# Antibody replacements against a PAS domain-containing protein

The target was a PAS domain-containing protein from an Actinomycetes bacterium.

Target sequence: MTNLARLTADSAPGRAAERDDPTHFCTHCGSLFDPSEVNGERPQRRRVCAECGLGVILTCAKTTLDSEGAVFLVVTSDLRISAASEEAERFFRIPEGLYGRPLLSVVTSPDGVGDLARHVVRAASGSRQTVTMPVEAASSRLPAGAIAARIGGCASPPAALLVIETARA

Starting antibody Fv, numbered sequentially along each chain: VH: QVQLQESGPGLVKPSETLSLTCTVSGGSISEEGLFWTWIRQSPGKGLEWIGHINHNGITDYNPSLKSRLTISIDTSKTQFSLKLSSVTAADTAIYYCVRWDVDYAFDIWGQGTMVTVSS VL: DIQMTQSPSSLSASVGDRVTITCQASQDVYYLLNWYQQKPGKAPKLLIYDAKKLHTGVPSRFSGSGSGTDFTFTISSLQPEDIATYFCQHGPPNPAAFGGGTKVEIK

Modelled complex:
Amino acid sequence: MTNLARLTADSAPGRAAERDDPTHFCTHCGSLFDPSEVNGERPQRRRVCAECGLGVILTCAKTTLDSEGAVFLVVTSDLRISAASEEAERFFRIPEGLYGRPLLSVVTSPDGVGDLARHVVRAASGSRQTVTMPVEAASSRLPAGAIAARIGGCASPPAALLVIETARA
Amino acid sequence: QVQLQESGPGLVKPSETLSLTCTVSGGSISEEGLFWTWIRQSPGKGLEWIGHINHNGITDYNPSLKSRLTISIDTSKTQFSLKLSSVTAADTAIYYCVRWDVDYAFDIWGQGTMVTVSS
Amino acid sequence: DIQMTQSPSSLSASVGDRVTITCQASQDVYYLLNWYQQKPGKAPKLLIYDAKKLHTGVPSRFSGSGSGTDFTFTISSLQPEDIATYFCQHGPPNPAAFGGGTKVEIK
């Protein structure tokens, strides 16, 4: 009852007044693409990133991901990392890479791993809300500092997108 | 209060399709953060998660059953369903429909329905 | 895949006894572990979620503890109505993994 943010962006003007405005992004390099560039010329089977050639193109709300080259993780409802941006690989520095790892082996939260897990599962299940919460790298090797994650849904296929905000939350 | 009730045939012939429906009453099937789940229980395998669907139609299936399994939701009838094709005696079990609440766990269970696969 | 191992598989105790059941995960599951009670002929019922939080309406004699791979479920003073099989379960909901159960009986 309390979640009234389930909106569609394909409606009449004014209903999606920038709050649910979609963006397309590459799961590898983090390049952002205008919806008109993707919808008009890119069939679903050709969803490989034109900029780097390595990632696939997913969709999320601009409120979740609003900058190029971000540190982010794509996480499925089973709490496993299904993709990570190249900047996320540099940030976490896991030797074997982030793909396929349990999220909670890489990221924890001082607010509790249960709450982190719940926000991720909601986002992967189609929630239109973007939630920000404090997070920590699970390894103590990263520099001290305030770290937050913006957590929102992404689509085709459904998953959660965790965008790591460093230092300037 | 939310209640879940399984319905469907209790006897299914080998090689045919097991089909069950869960009716949800006393609440909405369309709430965010709820996963409408099938779990079965047998003496040989205990409790086994089959799969689930949410109100957006997003499904996840047990990999061992995925090739034979379809879970569907009908929000207008407040129902979700299970179809398991090509059944064998190994599919004989009590089938439960269950709600997973992301804030809790499997918090509401149907009473279960016995399904026997036999000639 | 995460496997949940419960012990013991069965136990007998007297009314008023403290009963302890353990659950061991094959991998770190943090606090994402739940406990259920199944009375004979009935569906399971959620007792404890997130390792230690009591679900609504659950008597305080039930408790849970642990994190990571080792979890404990306790009935502080066994009552006749506590005859049941108890299951642990690891979330998230995909895939759900259940322990094999512990059957609790009264001597």

Every structure and binding outcome here came from computation rather than measurement.

## Around the target's helices

When heavy-chain p.Phe35Gln and light-chain p.Tyr30Thr were introduced, the predicted verdict was severe impairment, with no reliable pose. Phe35 (CDR-H1) had rested against target Val121 and Ser125, while Tyr30 (CDR-L1) had covered target Leu104 and hydrogen-bonded to the Ser105 backbone. Losing either ring could have cost nonpolar contact. The starting design remained the template.

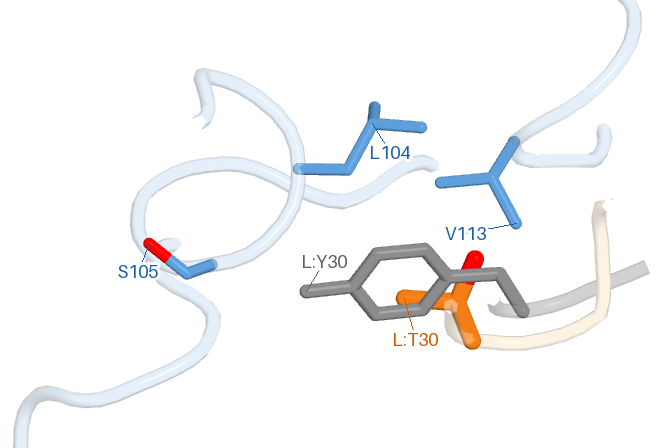
Light-chain p.Tyr30Thr near target Leu104, Ser105 and Val113, with the old side chain gray, the new one orange and target residues blue. Here and below, any dashes link polar atoms that lie close in one sampled model; the text follows the consensus of the predictions, so the two can differ.

Heavy-chain p.Ser30Glu with light-chain p.Asp50Trp sent predicted binding sharply downward. Ser30 had made no stable contact, but Asp50 (CDR-L2) had formed a salt bridge with target Arg118. Bulky, neutral tryptophan cannot supply that charge, which may explain why placement became uncertain.

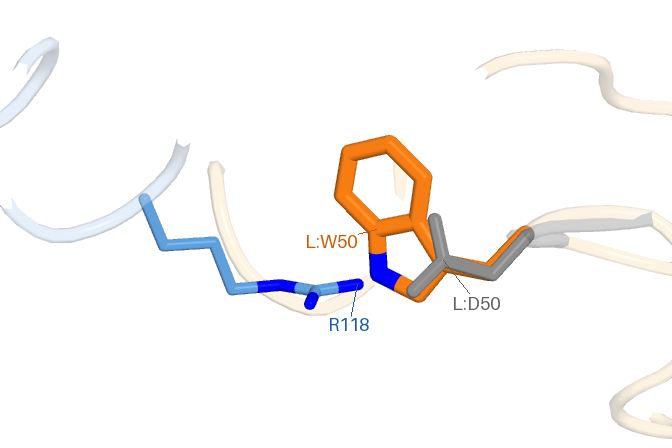
Light-chain p.Asp50Trp near target Arg118, with the variant overlaid on the earlier pose.

With heavy-chain p.Ile58Leu and light-chain p.Asn94Leu, the binder's predicted rank fell far below the template's, and its pose was unresolved. Ile58 (CDR-H2) had lain against target Ser125 and Pro158; Asn94 (CDR-L3) had only grazed target Ser77 and Asp78. Altered branching or a hydrophobic group beside a polar loop might have been responsible.

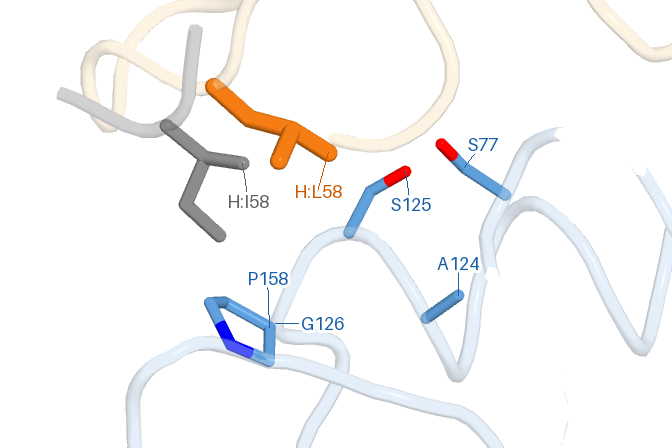
Heavy-chain p.Ile58Leu near target Ser125 and Pro158.

For heavy-chain p.Asp103Thr plus light-chain p.Leu32Ile, the computed verdict was major impairment, without a dependable complex. Asp103 (CDR-H3) had paired with target Arg122, and Leu32 (CDR-L1) had touched target Ala117. Threonine removed the countercharge, a plausible cause, although isoleucine's different shape could also have mattered.

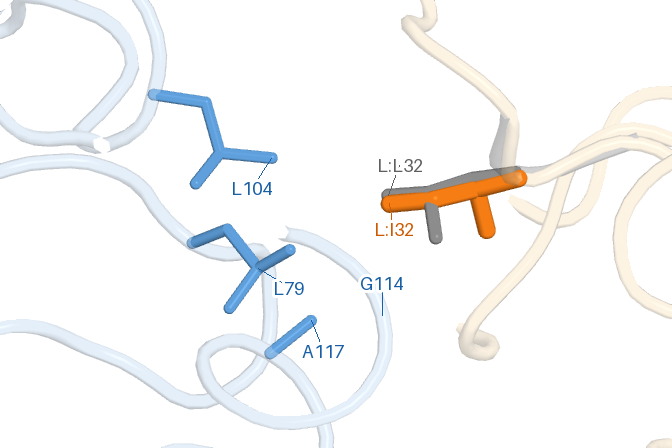
Light-chain p.Leu32Ile near target Gly114 and Ala117, with the variant overlaid on the earlier pose.

Heavy-chain p.Phe35Tyr alone drove predicted binding steeply downward, leaving no trustworthy pose. It added only a hydroxyl to the ring beside target Val121 and Ser125. Together with the glutamine variant, this suggested a snug site with little tolerance for polar groups.

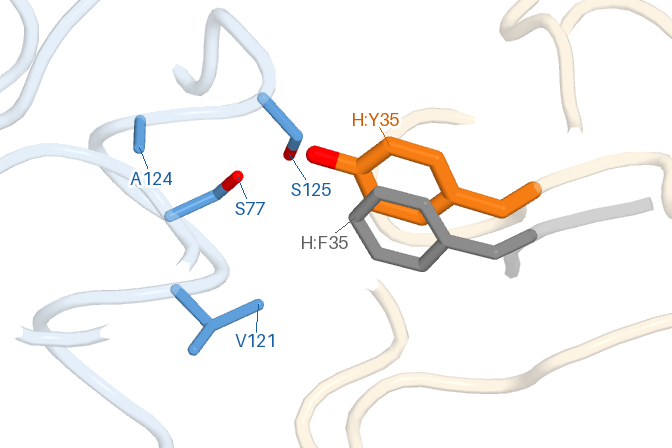
Heavy-chain p.Phe35Tyr near target Val121 and Ser125.

## The rim of the interface

With heavy-chain p.Glu32Asp and p.His55Glu, the binder ranked above the template in predicted binding. Glu32 (CDR-H1) had hydrogen-bonded to target Ser127, whereas the shorter Asp32 formed a salt bridge with target Arg122. Position 55 (CDR-H2) made no lasting contact before or after, and light-chain Gln27 gained a hydrogen bond to target Arg80. Added negative charge may have suited this arginine-rich surface, but neither replacement was tested alone. Both entered the template.

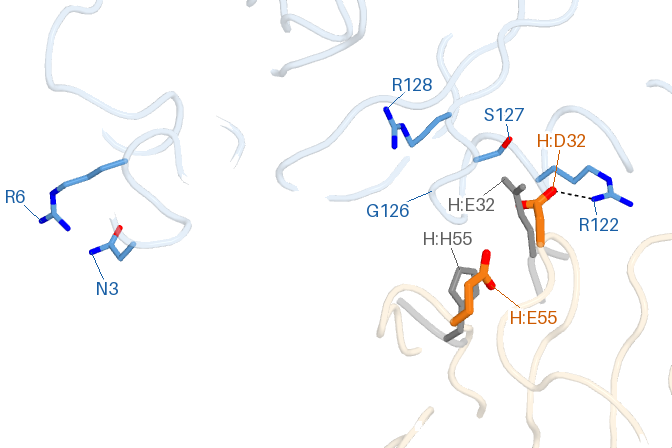
Heavy-chain p.Glu32Asp and p.His55Glu, with target Arg122, Ser127 and Arg128.

Introducing light-chain p.Gln27Asp and p.Leu32Trp brought a prediction of much weaker binding and no credible pose. In CDR-L1, aspartate might have been too short to reach target Arg80 as Gln27 had, despite its favorable charge. Tryptophan might have crowded target Ala117, where Leu32 had fitted.

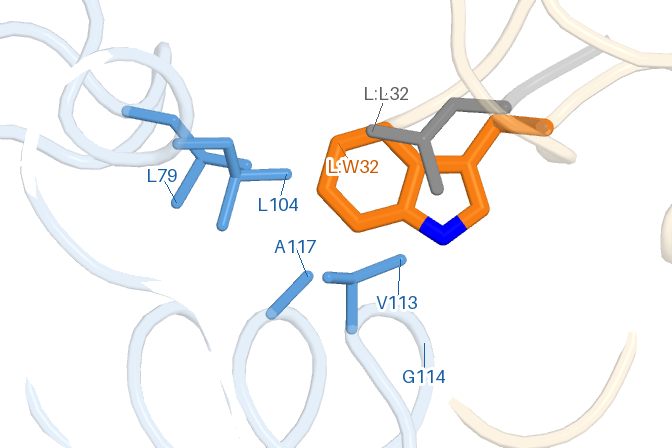
Light-chain p.Leu32Trp near target Leu104 and Ala117.

Heavy-chain p.Glu55His with p.Ile58Asn moved predicted binding far downward, and the placement became unreliable. His55 had been tolerated in the starting design, so suspicion fell on polar asparagine replacing Ile58 against target Ser125 and Pro158, though this was not isolated.

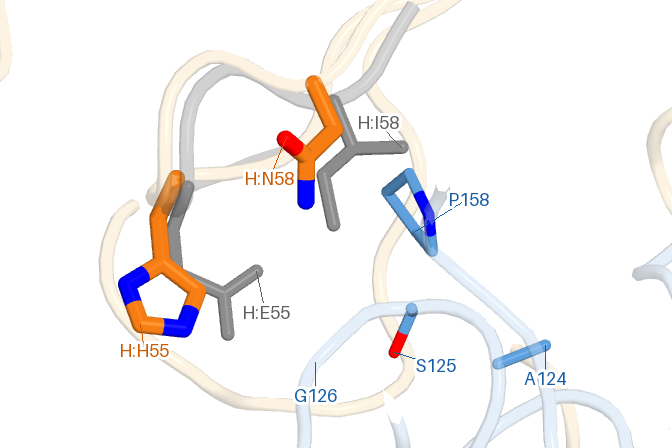
Heavy-chain p.Ile58Asn and p.Glu55His, with target Ser125 and Pro158.

Carrying light-chain p.Tyr30Ser and p.Asp50Gln, the binder was expected to rank well beneath the template and had no convincing pose. Serine offered little surface to cover target Leu104, and glutamine lacked the charge that had paired with target Arg118. Either loss could have been decisive.

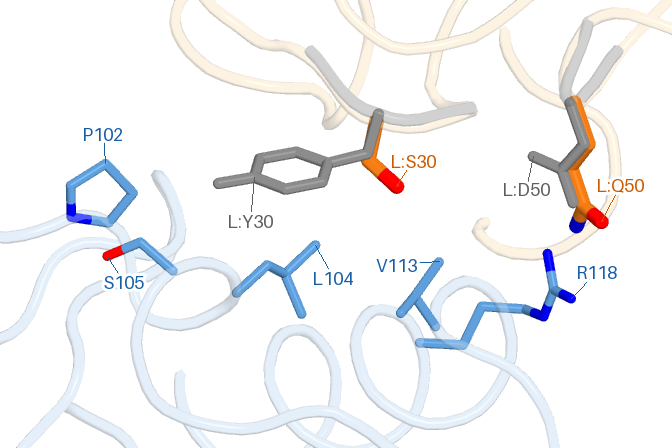
Light-chain p.Tyr30Ser and p.Asp50Gln with target Leu104, Ser105 and Arg118, the variant overlaid on the earlier pose.

## Polar contacts at target Ser125, Ser77 and the arginines

When heavy-chain p.Asn54Asp and light-chain p.Asn94Ser were combined, the modelled verdict was heavy impairment. Asn54 (CDR-H2) had hydrogen-bonded to the backbone of target Ser125, and Asn94 by now bonded to target Ser77. Aspartate cannot donate a hydrogen bond as an amide does, and serine has less reach, so either might have unsettled the pose.

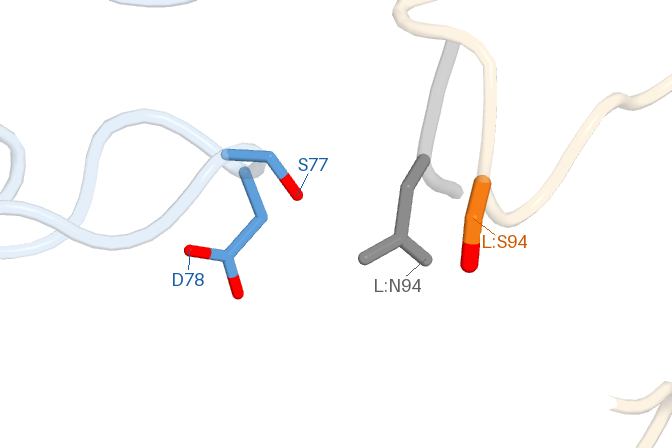
Light-chain p.Asn94Ser near target Ser77 and Asp78.

Heavy-chain p.Asn54Tyr with p.Asn56Asp also pushed predicted binding strongly downward, with no well-defined complex. Both CDR-H2 asparagines had bonded to the target Ser125 backbone. A large ring and a carboxylate were probably poor substitutes for these compact amides.

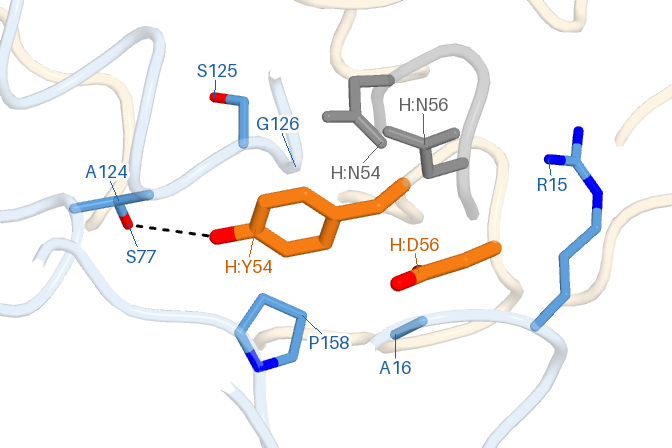
Heavy-chain p.Asn54Tyr and p.Asn56Asp near target Ser125 and Gly126.

With light-chain p.Gln27Asn and p.Asp50Leu, the predicted rank lay far below the template's, and docking was uncertain. Asparagine shortened the side chain that had reached target Arg80, while leucine removed the partner of target Arg118. Every variant lacking Asp50 had fared badly, though each carried another replacement.

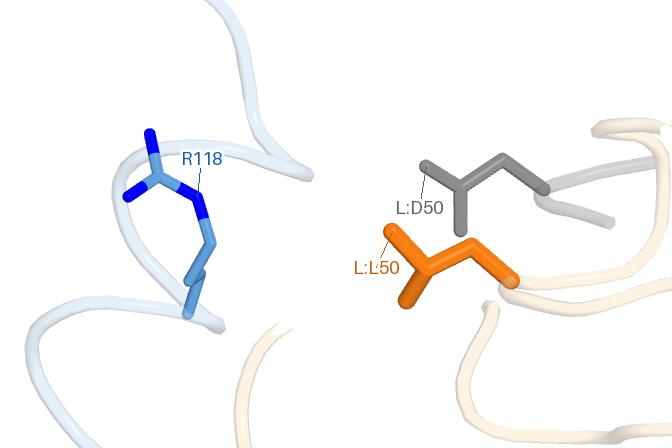
Light-chain p.Asp50Leu near target Arg118.

## CDR-L3 and the neighboring loops

For light-chain p.Pro93Ala, the predicted verdict was improvement. Pro93 (CDR-L3) had leaned on target Val121; Ala93 instead met target Asp78 and Leu79, and the pose shifted. Heavy-chain Trp100 took over from Phe35 against Val121, and light-chain Tyr30 gained contact with target Val113. Heavy-chain Asp32 exchanged its Arg122 salt bridge for a hydrogen bond to target Ser127, while heavy-chain Asn56 lost its Ser125 bond. Removing proline's ring plausibly let the loop settle differently. This variant became the template.

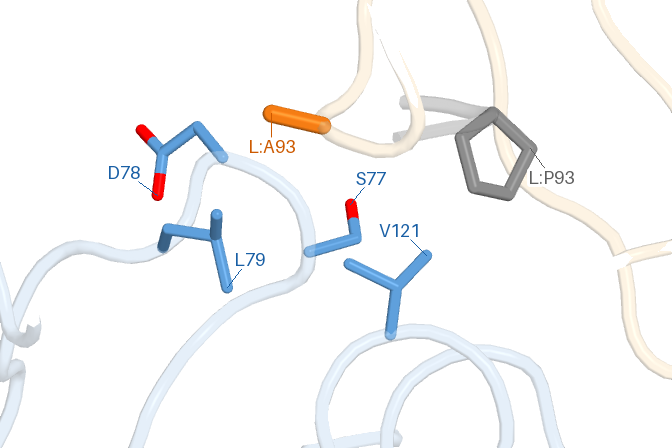
Light-chain p.Pro93Ala with target Asp78, Leu79 and Val121, the old binder overlaid on the new pose.

Heavy-chain p.Asp32Asn with light-chain p.Tyr30Lys left predicted binding about level. Asn32 lost the bond to target Ser127 and merely brushed Gln129, and heavy-chain Ile58 left target Pro158. Lys30 lost tyrosine's bond to the target Leu104 backbone but still lay against Leu104 and Val113. Its long aliphatic stem perhaps provided cover that threonine and serine could not. The template was retained.

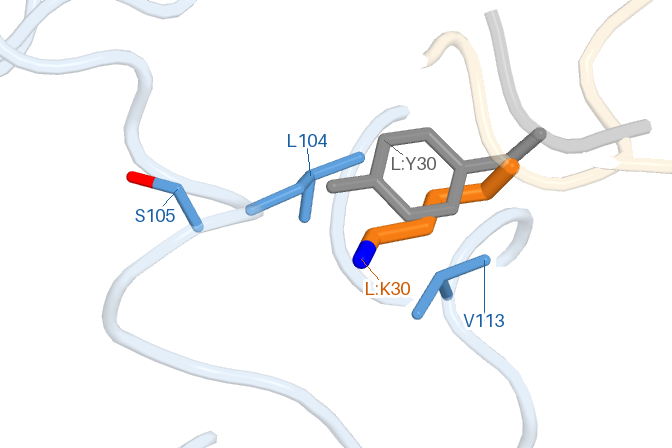
Light-chain p.Tyr30Lys near target Leu104 and Val113.

With light-chain p.Tyr31Asp and p.Asn94Arg, the binder's predicted rank was alongside the template's, so neither was kept. Tyr31 (CDR-L1) had covered target Val113 and Gly114 and bonded to their backbone; Asp31 scarcely reached them. Arg94 preserved the backbone-to-backbone bond with target Ser77, which needs no particular side chain. New contacts, from heavy-chain Asp32 to target Gln129 and light-chain Leu32 to target Ala117, may have offset the loss.

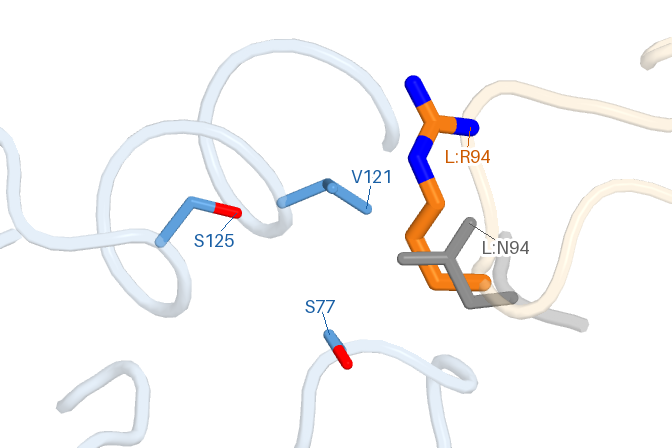
Light-chain p.Asn94Arg with target Ser77, Val121 and Ser125.

When heavy-chain p.Asp32Glu and light-chain p.Pro92Asp were introduced, the computed verdict was drastic impairment, with no secure pose. Asp32 had bonded to target Ser127, as glutamate had in the starting design. Pro92 now nestled against target Ala117, Arg118 and Val121, so placing a charge on that largely nonpolar patch was the likelier cause.

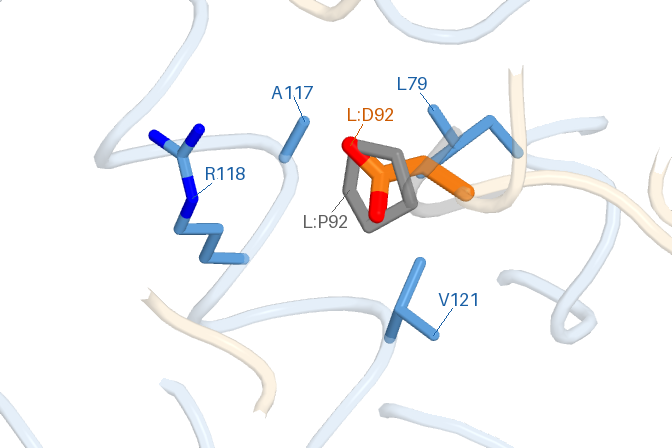
Light-chain p.Pro92Asp near target Ala117, Arg118 and Val121, with the variant overlaid on the earlier pose.

Heavy-chain p.Tyr104Ser moved predicted binding in neither direction appreciably and was not adopted. Both residues at this CDR-H3 position only skimmed target Arg118, suggesting that the ring contributed little. Heavy-chain Asp32 regained its salt bridge with target Arg122, without evident benefit.

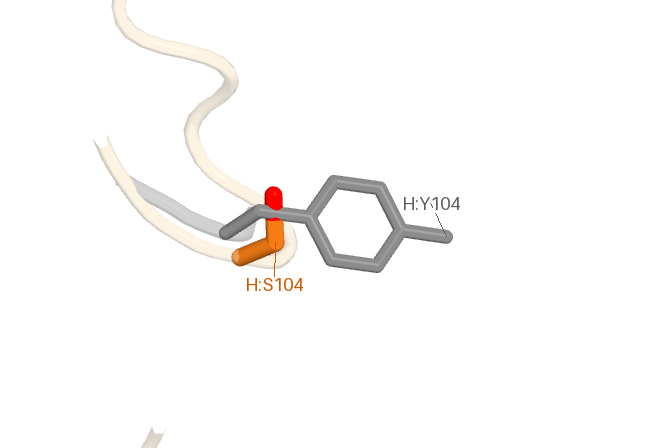
Heavy-chain p.Tyr104Ser, with no target residue close enough to be drawn.

## The interface as a whole

The best design carried heavy-chain p.Glu32Asp and p.His55Glu and light-chain p.Pro93Ala. Its predicted binding was far better than the starting design's, with a confidently modelled interface.

Final sequence: VH: QVQLQESGPGLVKPSETLSLTCTVSGGSISEDGLFWTWIRQSPGKGLEWIGHINENGITDYNPSLKSRLTISIDTSKTQFSLKLSSVTAADTAIYYCVRWDVDYAFDIWGQGTMVTVSS VL: DIQMTQSPSSLSASVGDRVTITCQASQDVYYLLNWYQQKPGKAPKLLIYDAKKLHTGVPSRFSGSGSGTDFTFTISSLQPEDIATYFCQHGPANPAAFGGGTKVEIK

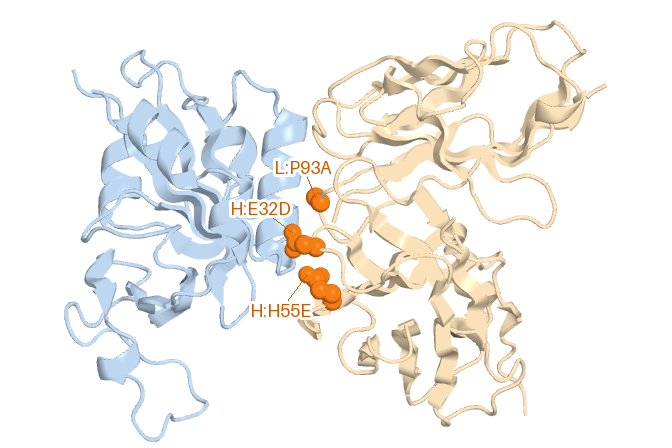
The final complex, with the target pale blue, the binder pale orange and side chains differing from the start as orange spheres.

The predictions favored acidic partners for the target's helical arginines: light-chain Asp50 for Arg118 and heavy-chain Asp103 for Arg122. Nonpolar surface suited the surrounding helix, with heavy-chain Phe35 at Ser125, heavy-chain Trp100 and light-chain Pro92 at Val121, and heavy-chain Val102 along the arginines. Target Leu104 and Val113 appeared to want a long or aromatic side chain at light-chain 30, and target Pro158 an isoleucine at heavy-chain 58.

Hydrogen bonds completed the interface, from heavy-chain Asn54 to the target Ser125 backbone, heavy-chain Asp60 and the light-chain 94 backbone to target Ser77, and light-chain Gln27 to target Arg80. Alanine was preferred to proline at light-chain 93, while heavy-chain 32 and 104 and light-chain 31 and 94 accepted some variation in the final pose.

The clearest change to avoid was an added hydroxyl on heavy-chain Phe35. On the less direct evidence of paired replacements, the predictions also disfavored neutralizing light-chain Asp50 or heavy-chain Asp103, replacing heavy-chain Asn54, shortening light-chain 27 or 30, reshaping light-chain Leu32 and putting a charge at light-chain 92.